A tyrosine gives this site its character: several binder residues from two different helices rest against its ring. Around it lie greasy strand residues, a phenylalanine and, in the neighboring loop, an acidic aspartate. The target is an ester cyclase from a Verrucomicrobiota bacterium, and the binder is a 63-residue minibinder. No binding here has been measured: the structures come from a prediction model, and each effect on binding is a computed judgment of how well that model rates the interface.

Target sequence: MNALEVSQRQIDAWNRHDADAVVAGYAEDAIYHTPRFDHPIKGQALADFIKSVLKSFPDLRFEVISRGDIGGGLIATELVLNATHTGPFIDGAPPTSRIVSYPLASFAQIEGDKIHSEHVYLDRQTVAEQLGLTPKKT
Starting binder: MKKGRKPTEEEMKKLFDEVKEEVKEMGLDRQQARIFIKALAFVEYGYPYVSFDAKLVDKFLDE

A model of the two together, with the target as the first chain:
Amino acid sequence: MNALEVSQRQIDAWNRHDADAVVAGYAEDAIYHTPRFDHPIKGQALADFIKSVLKSFPDLRFEVISRGDIGGGLIATELVLNATHTGPFIDGAPPTSRIVSYPLASFAQIEGDKIHSEHVYLDRQTVAEQLGLTPKKT
Amino acid sequence: MKKGRKPTEEEMKKLFDEVKEEVKEMGLDRQQARIFIKALAFVEYGYPYVSFDAKLVDKFLDE
Repeated sequence: MNALEVSQRQIDAWNRHDADAVVAGYAEDAIYHTPRFDHPIKGQALADFIKSVLKSFPDLRFEVISRGDIGGGLIATELVLNATHTGPFIDGAPPTSRIVSYPLASFAQIEGDKIHSEHVYLDRQTVAEQLGLTPKKT
Repeated sequence: MKKGRKPTEEEMKKLFDEVKEEVKEMGLDRQQARIFIKALAFVEYGYPYVSFDAKLVDKFLDE
């Protein structure tokens, strides 16, 4: 399986809402960066994060806007996430019933059939506003 | 999703300055860095990197 096919397998797993399949796409020692945390996560913390996303947004659907191998199996993907916030947040806060639709980018280092490193980028302020959370006052 | 727009040169320079250490940490070559920074513009402004004029980013990479 080439790196582009591994990338699509991951998106398909998310779009099936199959948390175990998403987790299985990562190498055991994979490092995951997201604006959600001040530090990279791995192992059980990564698995818990993936499960929490699908719990919060059980209907999520990623749309692939563009994808490319930008060298050495580093896959750059521009995505739009569409979802409804119908489950609790990871911290237990209740669902808002709000709809989110926002762009994000992923840079995944794929080696063999596993992701070994991934950097995800999204605008936290946009997501907070869509969820009805108060943005910072100016 | 909100309607995207093309970022200004100043907005792109700000993005580049914010992430240049991460570009180094990731070991990105010039072509990879170009795509990386454009994709961040997609995240921030909804402007896909395949539509982006590469000349703007090249100015910052030459600094």

The tyrosine is the target's Y121, the aspartate D123 and the phenylalanine F107. In the starting model, the binder's second helix supplies much of the interface. F36 lies against F107 and Y121, A39 against F107, and L40 against Y121. F42 reaches I65, E78, L79, P103 and L104, while V43 covers L104, A105, Y121 and L122. Q32 hydrogen-bonds through its side chain to the target backbone at I70 and G71, and I35 also touches I70. E44 sits near D123, both negatively charged. From the first helix, E22 hydrogen-bonds to Y121 and M26 touches H119. The loops add M1, P48 and Y49. Each variant below changes the current lead, which at first is this starting design.

The first variant is A39N, in the second helix. Following A39N, the complex with the target is predicted to be less stable. In the current lead, the binder's small A39 rests against the target's F107. With asparagine there, the model no longer settles on a trustworthy placement, so no new contacts can be read. A likely reason is that a larger, polar side chain suits this spot beside an aromatic ring poorly. The starting design stays in the lead.

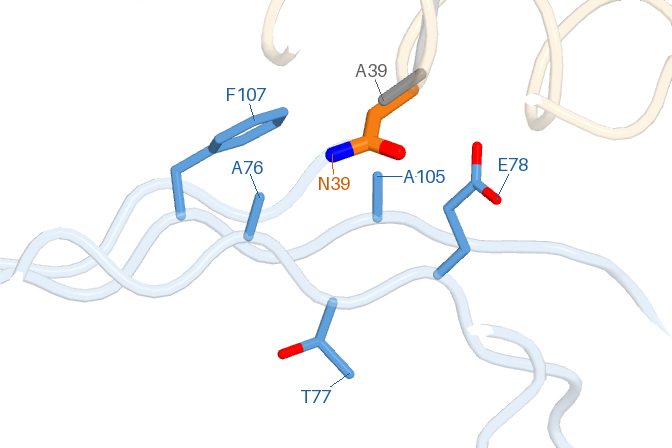
Close-up of A39N laid onto the earlier design's pose, with the old side chain in gray, the new one in orange, and the target's A76, T77, E78, A105 and F107 in blue. These views use one predicted model apiece and draw its polar contacts as dashes; the text follows the consensus of the predictions, so the two can differ.

The next variant, M1Q, is at the binder's first residue, in a loop. Against the target, M1Q makes for a binder that is predicted to be about unchanged. M1 touches the target's V80, S101, Y102 and P103, and its backbone hydrogen-bonds to S101. Q1 keeps no lasting contact with the target. Since losing all this costs almost nothing, M1's contacts probably contribute little to the predicted binding. The lead does not change.

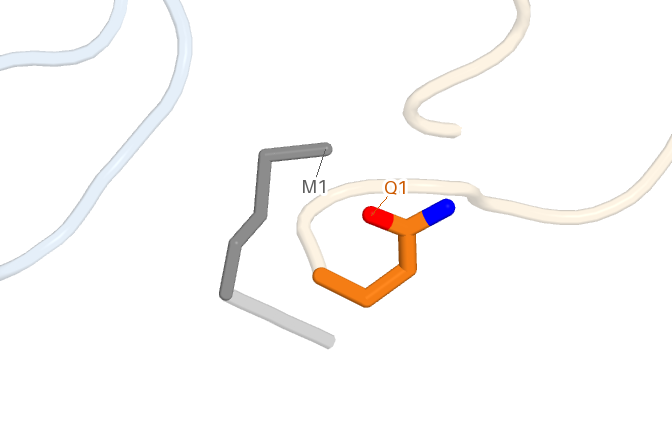
Close-up of M1Q with the old binder laid onto the new pose; no target residue is close enough to be drawn.

A39E returns to the helix position facing the target's F107. Incorporating A39E is predicted to reduce affinity. Alanine's contact with F107 is again replaced by an arrangement the model cannot place with confidence. Glutamate is both larger than alanine and charged, and either property could plausibly be unwelcome against an aromatic ring. The current lead is still the starting design.

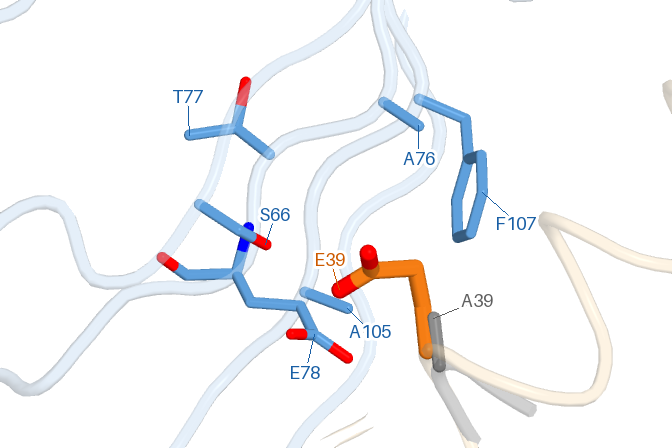
Close-up of A39E laid onto the earlier design's pose, with the target's S66, A76, T77, E78, A105 and F107 drawn.

L40S is one residue along the same helix, where the binder's L40 lies against the target's Y121. Due to L40S, the interaction is expected to be undermined. The leucine gives Y121 a greasy partner; for S40 the model offers no dependable pose. Serine is shorter and more polar, so it probably leaves the tyrosine ring with too little nonpolar cover. Leucine stays in the lead.

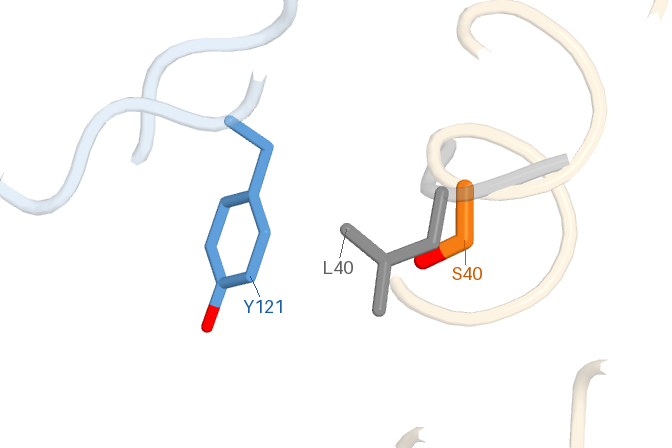
Close-up of L40S, with the target's Y121 drawn.

E44K reverses the charge near the end of the second helix. Against the target, the E44K form is predicted to perform far better than the current lead. E44 places a negative charge close to the target's D123, which is negative too. K44 makes only slight contact with D123, but the neighboring V43 now rests against that aspartate as well. The likeliest reason is charge: a repulsive pairing is gone, and a positive side chain is compatible with the acidic residue. E44K is carried forward.

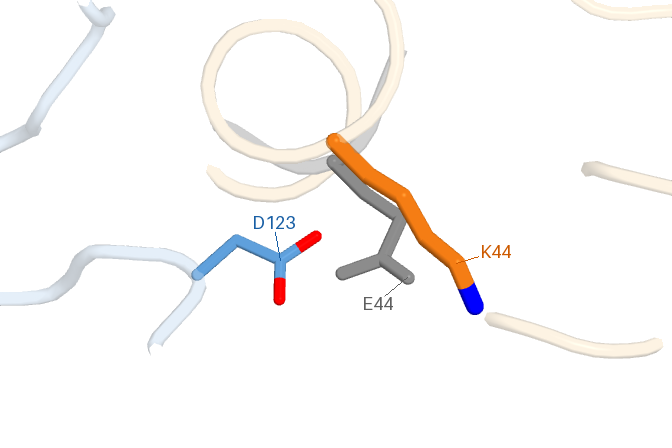
Close-up of E44K, with the target's D123 drawn.

Y49F is in the binder's loop, beside the target's E78. If Y49F is made, the binder is predicted to bind the target worse. Y49 lies against E78, and its backbone hydrogen-bonds to that residue. F49 hardly meets E78, and two neighbors lose contacts too: P48 with I65 and V50 with S66. The side chain loses only its hydroxyl group, yet the damage spreads along the loop, and the contacts do not show why. The lead keeps its tyrosine.

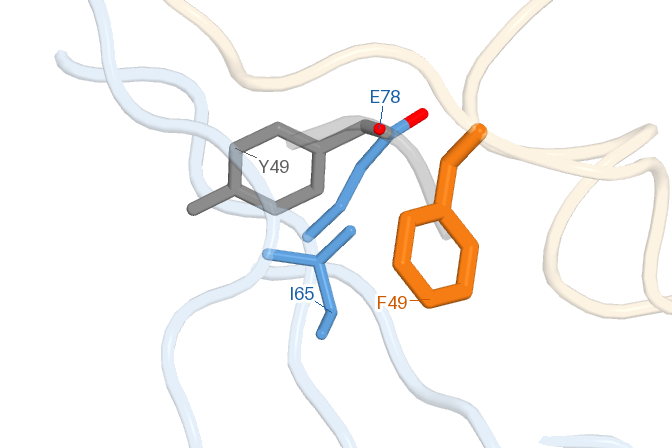
Close-up of Y49F with the old binder laid onto the new pose, and the target's I65 and E78 drawn.

L40M revisits the helix residue that faces the target's Y121. Following L40M, the complex is predicted to be more stable. Leucine and methionine both rest against Y121, so the partner is the same, and V50 even loses its contact with S66. Perhaps methionine's longer, more flexible nonpolar chain suits the ring better; the serine variant, short and polar, fared worse here. L40M joins E44K in the current lead.

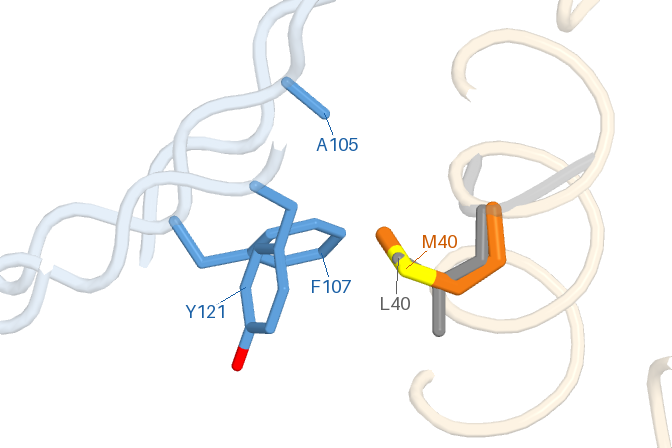
Close-up of L40M, with the target's A105, F107 and Y121 drawn.

Q32L changes a polar residue of the second helix at the edge of the target's I70. Against the target, Q32L makes for what is predicted to be a far worse binder. The side chain of Q32 hydrogen-bonds to the backbone of I70 and also touches that residue. L32 keeps the touch but cannot form the hydrogen bond. E22, over on the first helix, also loses its hydrogen bond and contact with Y121. Losing polar partners probably accounts for much of the drop. Glutamine stays in the lead.

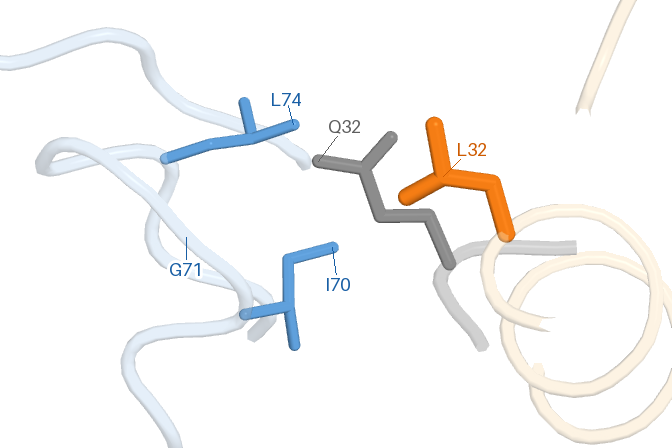
Close-up of Q32L, with the target's I70, G71 and L74 drawn.

I35V trims one carbon from another residue beside the target's I70. Incorporating I35V is predicted to leave affinity about the same. Isoleucine and valine both rest against I70. They are similar in shape and equally nonpolar, which fits the small effect. The lead keeps isoleucine.

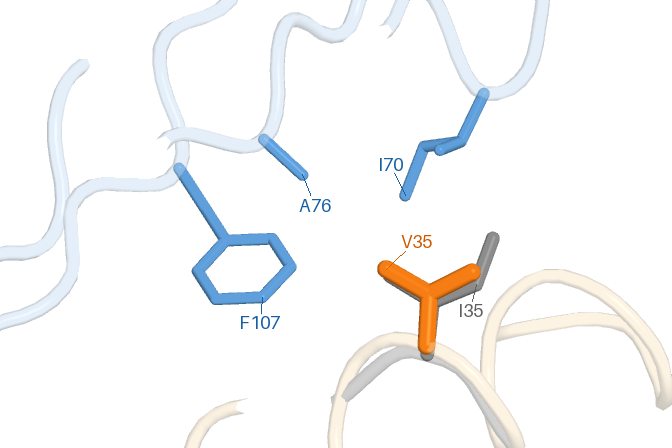
Close-up of I35V, with the target's I70, A76 and F107 drawn.

M26L is on the first helix, near the target's H119 and Y121. Due to M26L, the interaction is expected to be more or less undisturbed. In the current lead M26 only grazes Y121, whereas L26 rests against H119. Both side chains are nonpolar and similar in size, and the exchange of one modest contact for another seems to matter little. M26 remains.

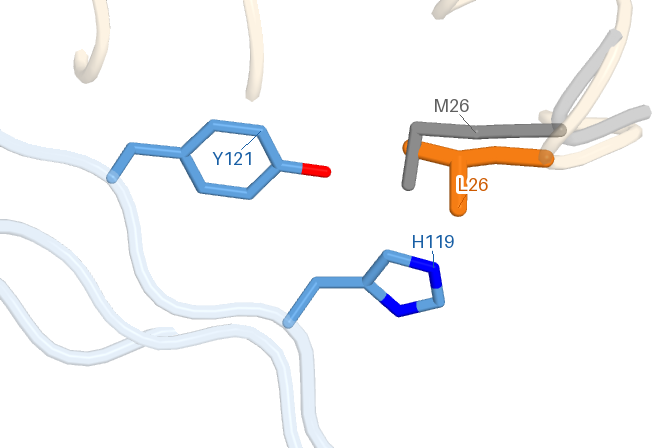
Close-up of M26L, with the target's H119 and Y121 drawn.

V43K puts a charge at the binder's broadest contact with the target's Y121 region. Against the target, the V43K form is predicted to perform far worse than the current lead. V43 touches L104, A105, Y121, L122 and D123. For K43 the model gives no placement worth trusting. D123 might seem to invite a lysine, but most of V43's partners are nonpolar or aromatic, and a long charged chain probably fits poorly among them. Valine stays.

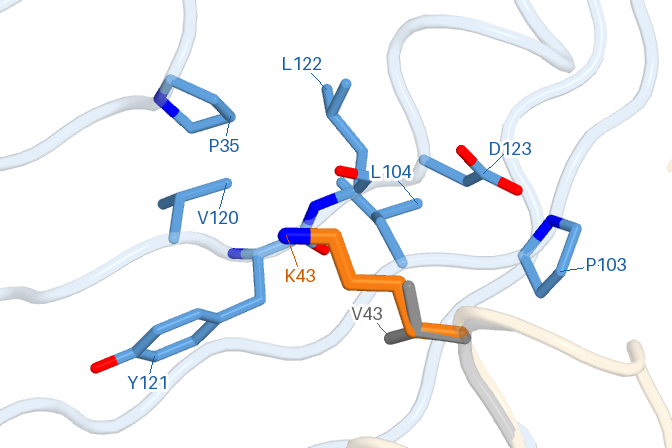
Close-up of V43K laid onto the earlier design's pose, with the target's P35, P103, L104, V120, Y121, L122 and D123 drawn.

A39P tries a nonpolar replacement beside the target's F107. If A39P is made, the binder is predicted to bind the target much worse. Alanine's contact with F107 gives way to another pose that cannot be relied on. Proline is not polar, so polarity is no explanation here; it tends to disrupt helices, and position 39 lies within one. Alanine stays in the lead.

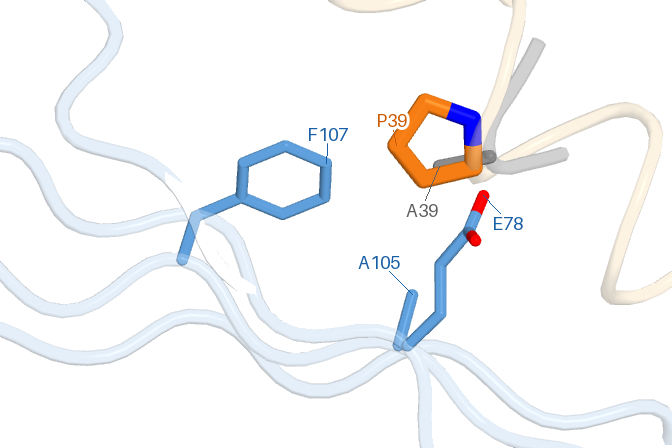
Close-up of A39P, with the target's E78, A105 and F107 drawn.

Y49D swaps the loop tyrosine for a small acidic residue. Following Y49D, the complex is predicted to be about equally stable. In the current lead, Y49 touches the target's S66 and E78 and has its backbone hydrogen bond to E78. D49 holds no lasting contact with the target. The contacts do not explain why this loss is tolerated when Y49F, tried on an earlier lead, fared worse. The tyrosine is kept.

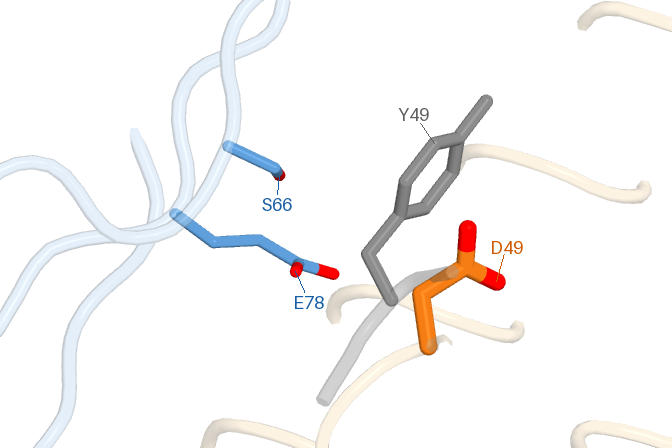
Close-up of Y49D, with the target's S66 and E78 drawn.

V43G removes the whole side chain at the position facing L104, A105, Y121, L122 and D123 of the target. Against the target, V43G makes for a binder predicted to be far worse. None of valine's contacts can be read with confidence once glycine is there. Glycine has no side chain to cover these residues, which is probably costly. V43 remains in the lead.

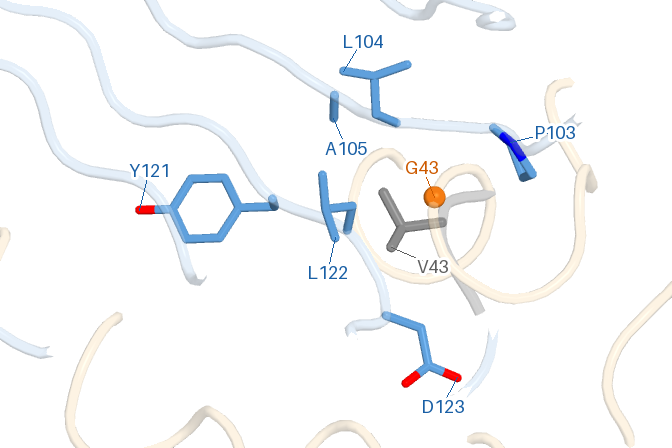
Close-up of V43G, with the target's P103, L104, A105, Y121, L122 and D123 drawn.

K13R is on the first helix, away from the target. Incorporating K13R is predicted to boost affinity. Neither K13 nor R13 has a lasting contact with the target, and both are positively charged. The one recorded gain is elsewhere, where V50 again meets the target's S66. The contacts do not explain how a change at position 13 brings this about. K13R is carried forward with E44K and L40M.

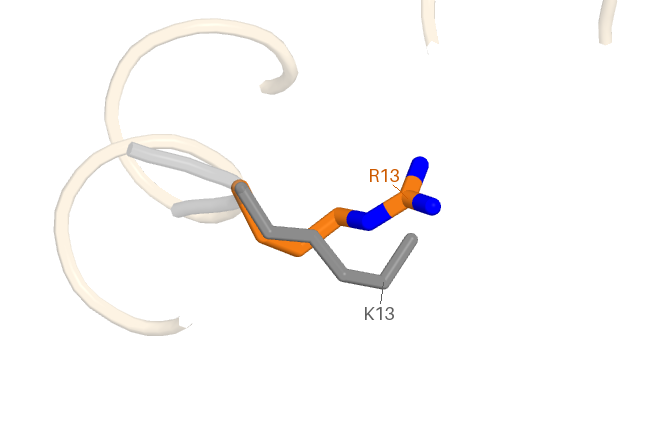
Close-up of K13R; no target residue is close enough to be drawn.

I35M puts a longer nonpolar chain beside the target's I70. Due to I35M, the interaction is expected to be undermined. Both I35 and M35 rest against I70, but in the loop Y49 loses its contact and hydrogen bond with E78, and V50 loses S66. Methionine's extra length may be harder to accommodate than valine's slightly smaller shape, which made little difference. Isoleucine stays.

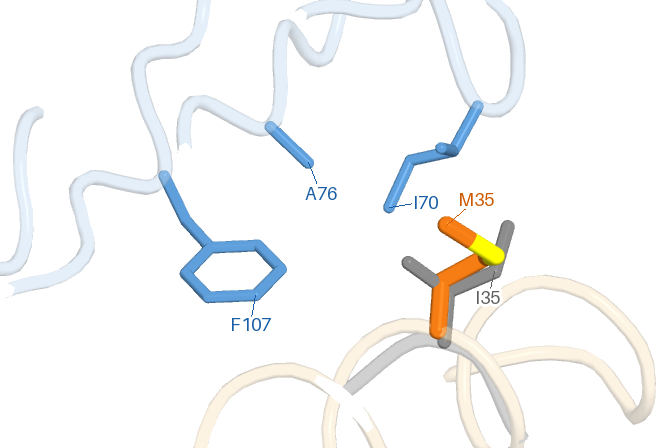
Close-up of I35M, with the target's I70, A76 and F107 drawn.

E22L replaces the acidic residue that reaches the target's Y121 from the first helix. Against the target, the E22L form is predicted to perform worse than the current lead. E22 both hydrogen-bonds to Y121 and rests against it; L22 scarcely meets the tyrosine. Leucine cannot replace the hydrogen bond, which is the probable reason for the loss. Glutamate is kept.

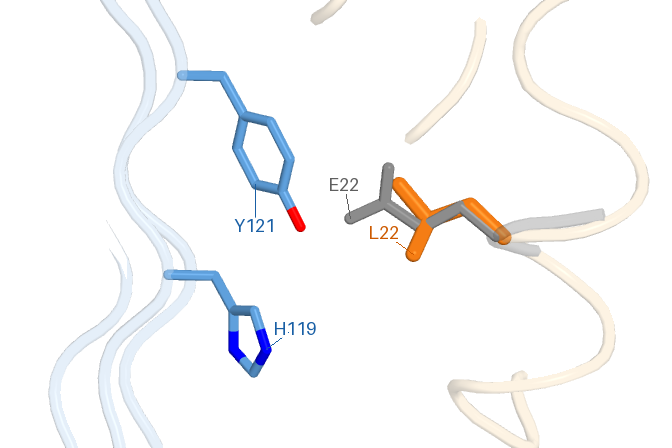
Close-up of E22L, with the target's H119 and Y121 drawn.

The overall best is therefore the starting design with E44K, L40M and K13R, and it is predicted to bind far better than the start.

Final binder: MKKGRKPTEEEMRKLFDEVKEEVKEMGLDRQQARIFIKAMAFVKYGYPYVSFDAKLVDKFLDE

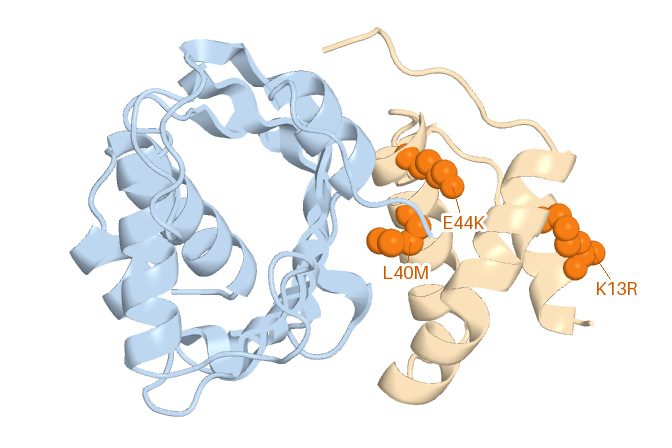
The whole final complex, with the target in pale blue, the binder in pale orange, and the side chains that differ from the start as orange spheres.

For this target, the predictions favor a second helix that matches its mixed surface residue by residue. Position 43 carries much of the interface and favors valine: lysine and glycine both fare far worse. Position 39, against F107, favors small alanine over asparagine, glutamate or proline. Position 40 wants a nonpolar chain against Y121, with methionine ahead of leucine and serine behind. Position 35, beside I70, accepts isoleucine or valine but not the longer methionine.

Polar groups matter where they have a partner. The predictions favor glutamine at 32 for the backbone of I70 and glutamate at 22 for Y121, and leucine is a poor substitute at either. Near D123, they favor lysine over glutamate at position 44, so a negative charge there is best avoided. Positions 1 and 26 tolerate the one change tried at each. Position 49 remains unclear, since aspartate is tolerated and phenylalanine is not. The gain from arginine at 13 is a prediction without a visible contact to explain it, so it offers no general rule.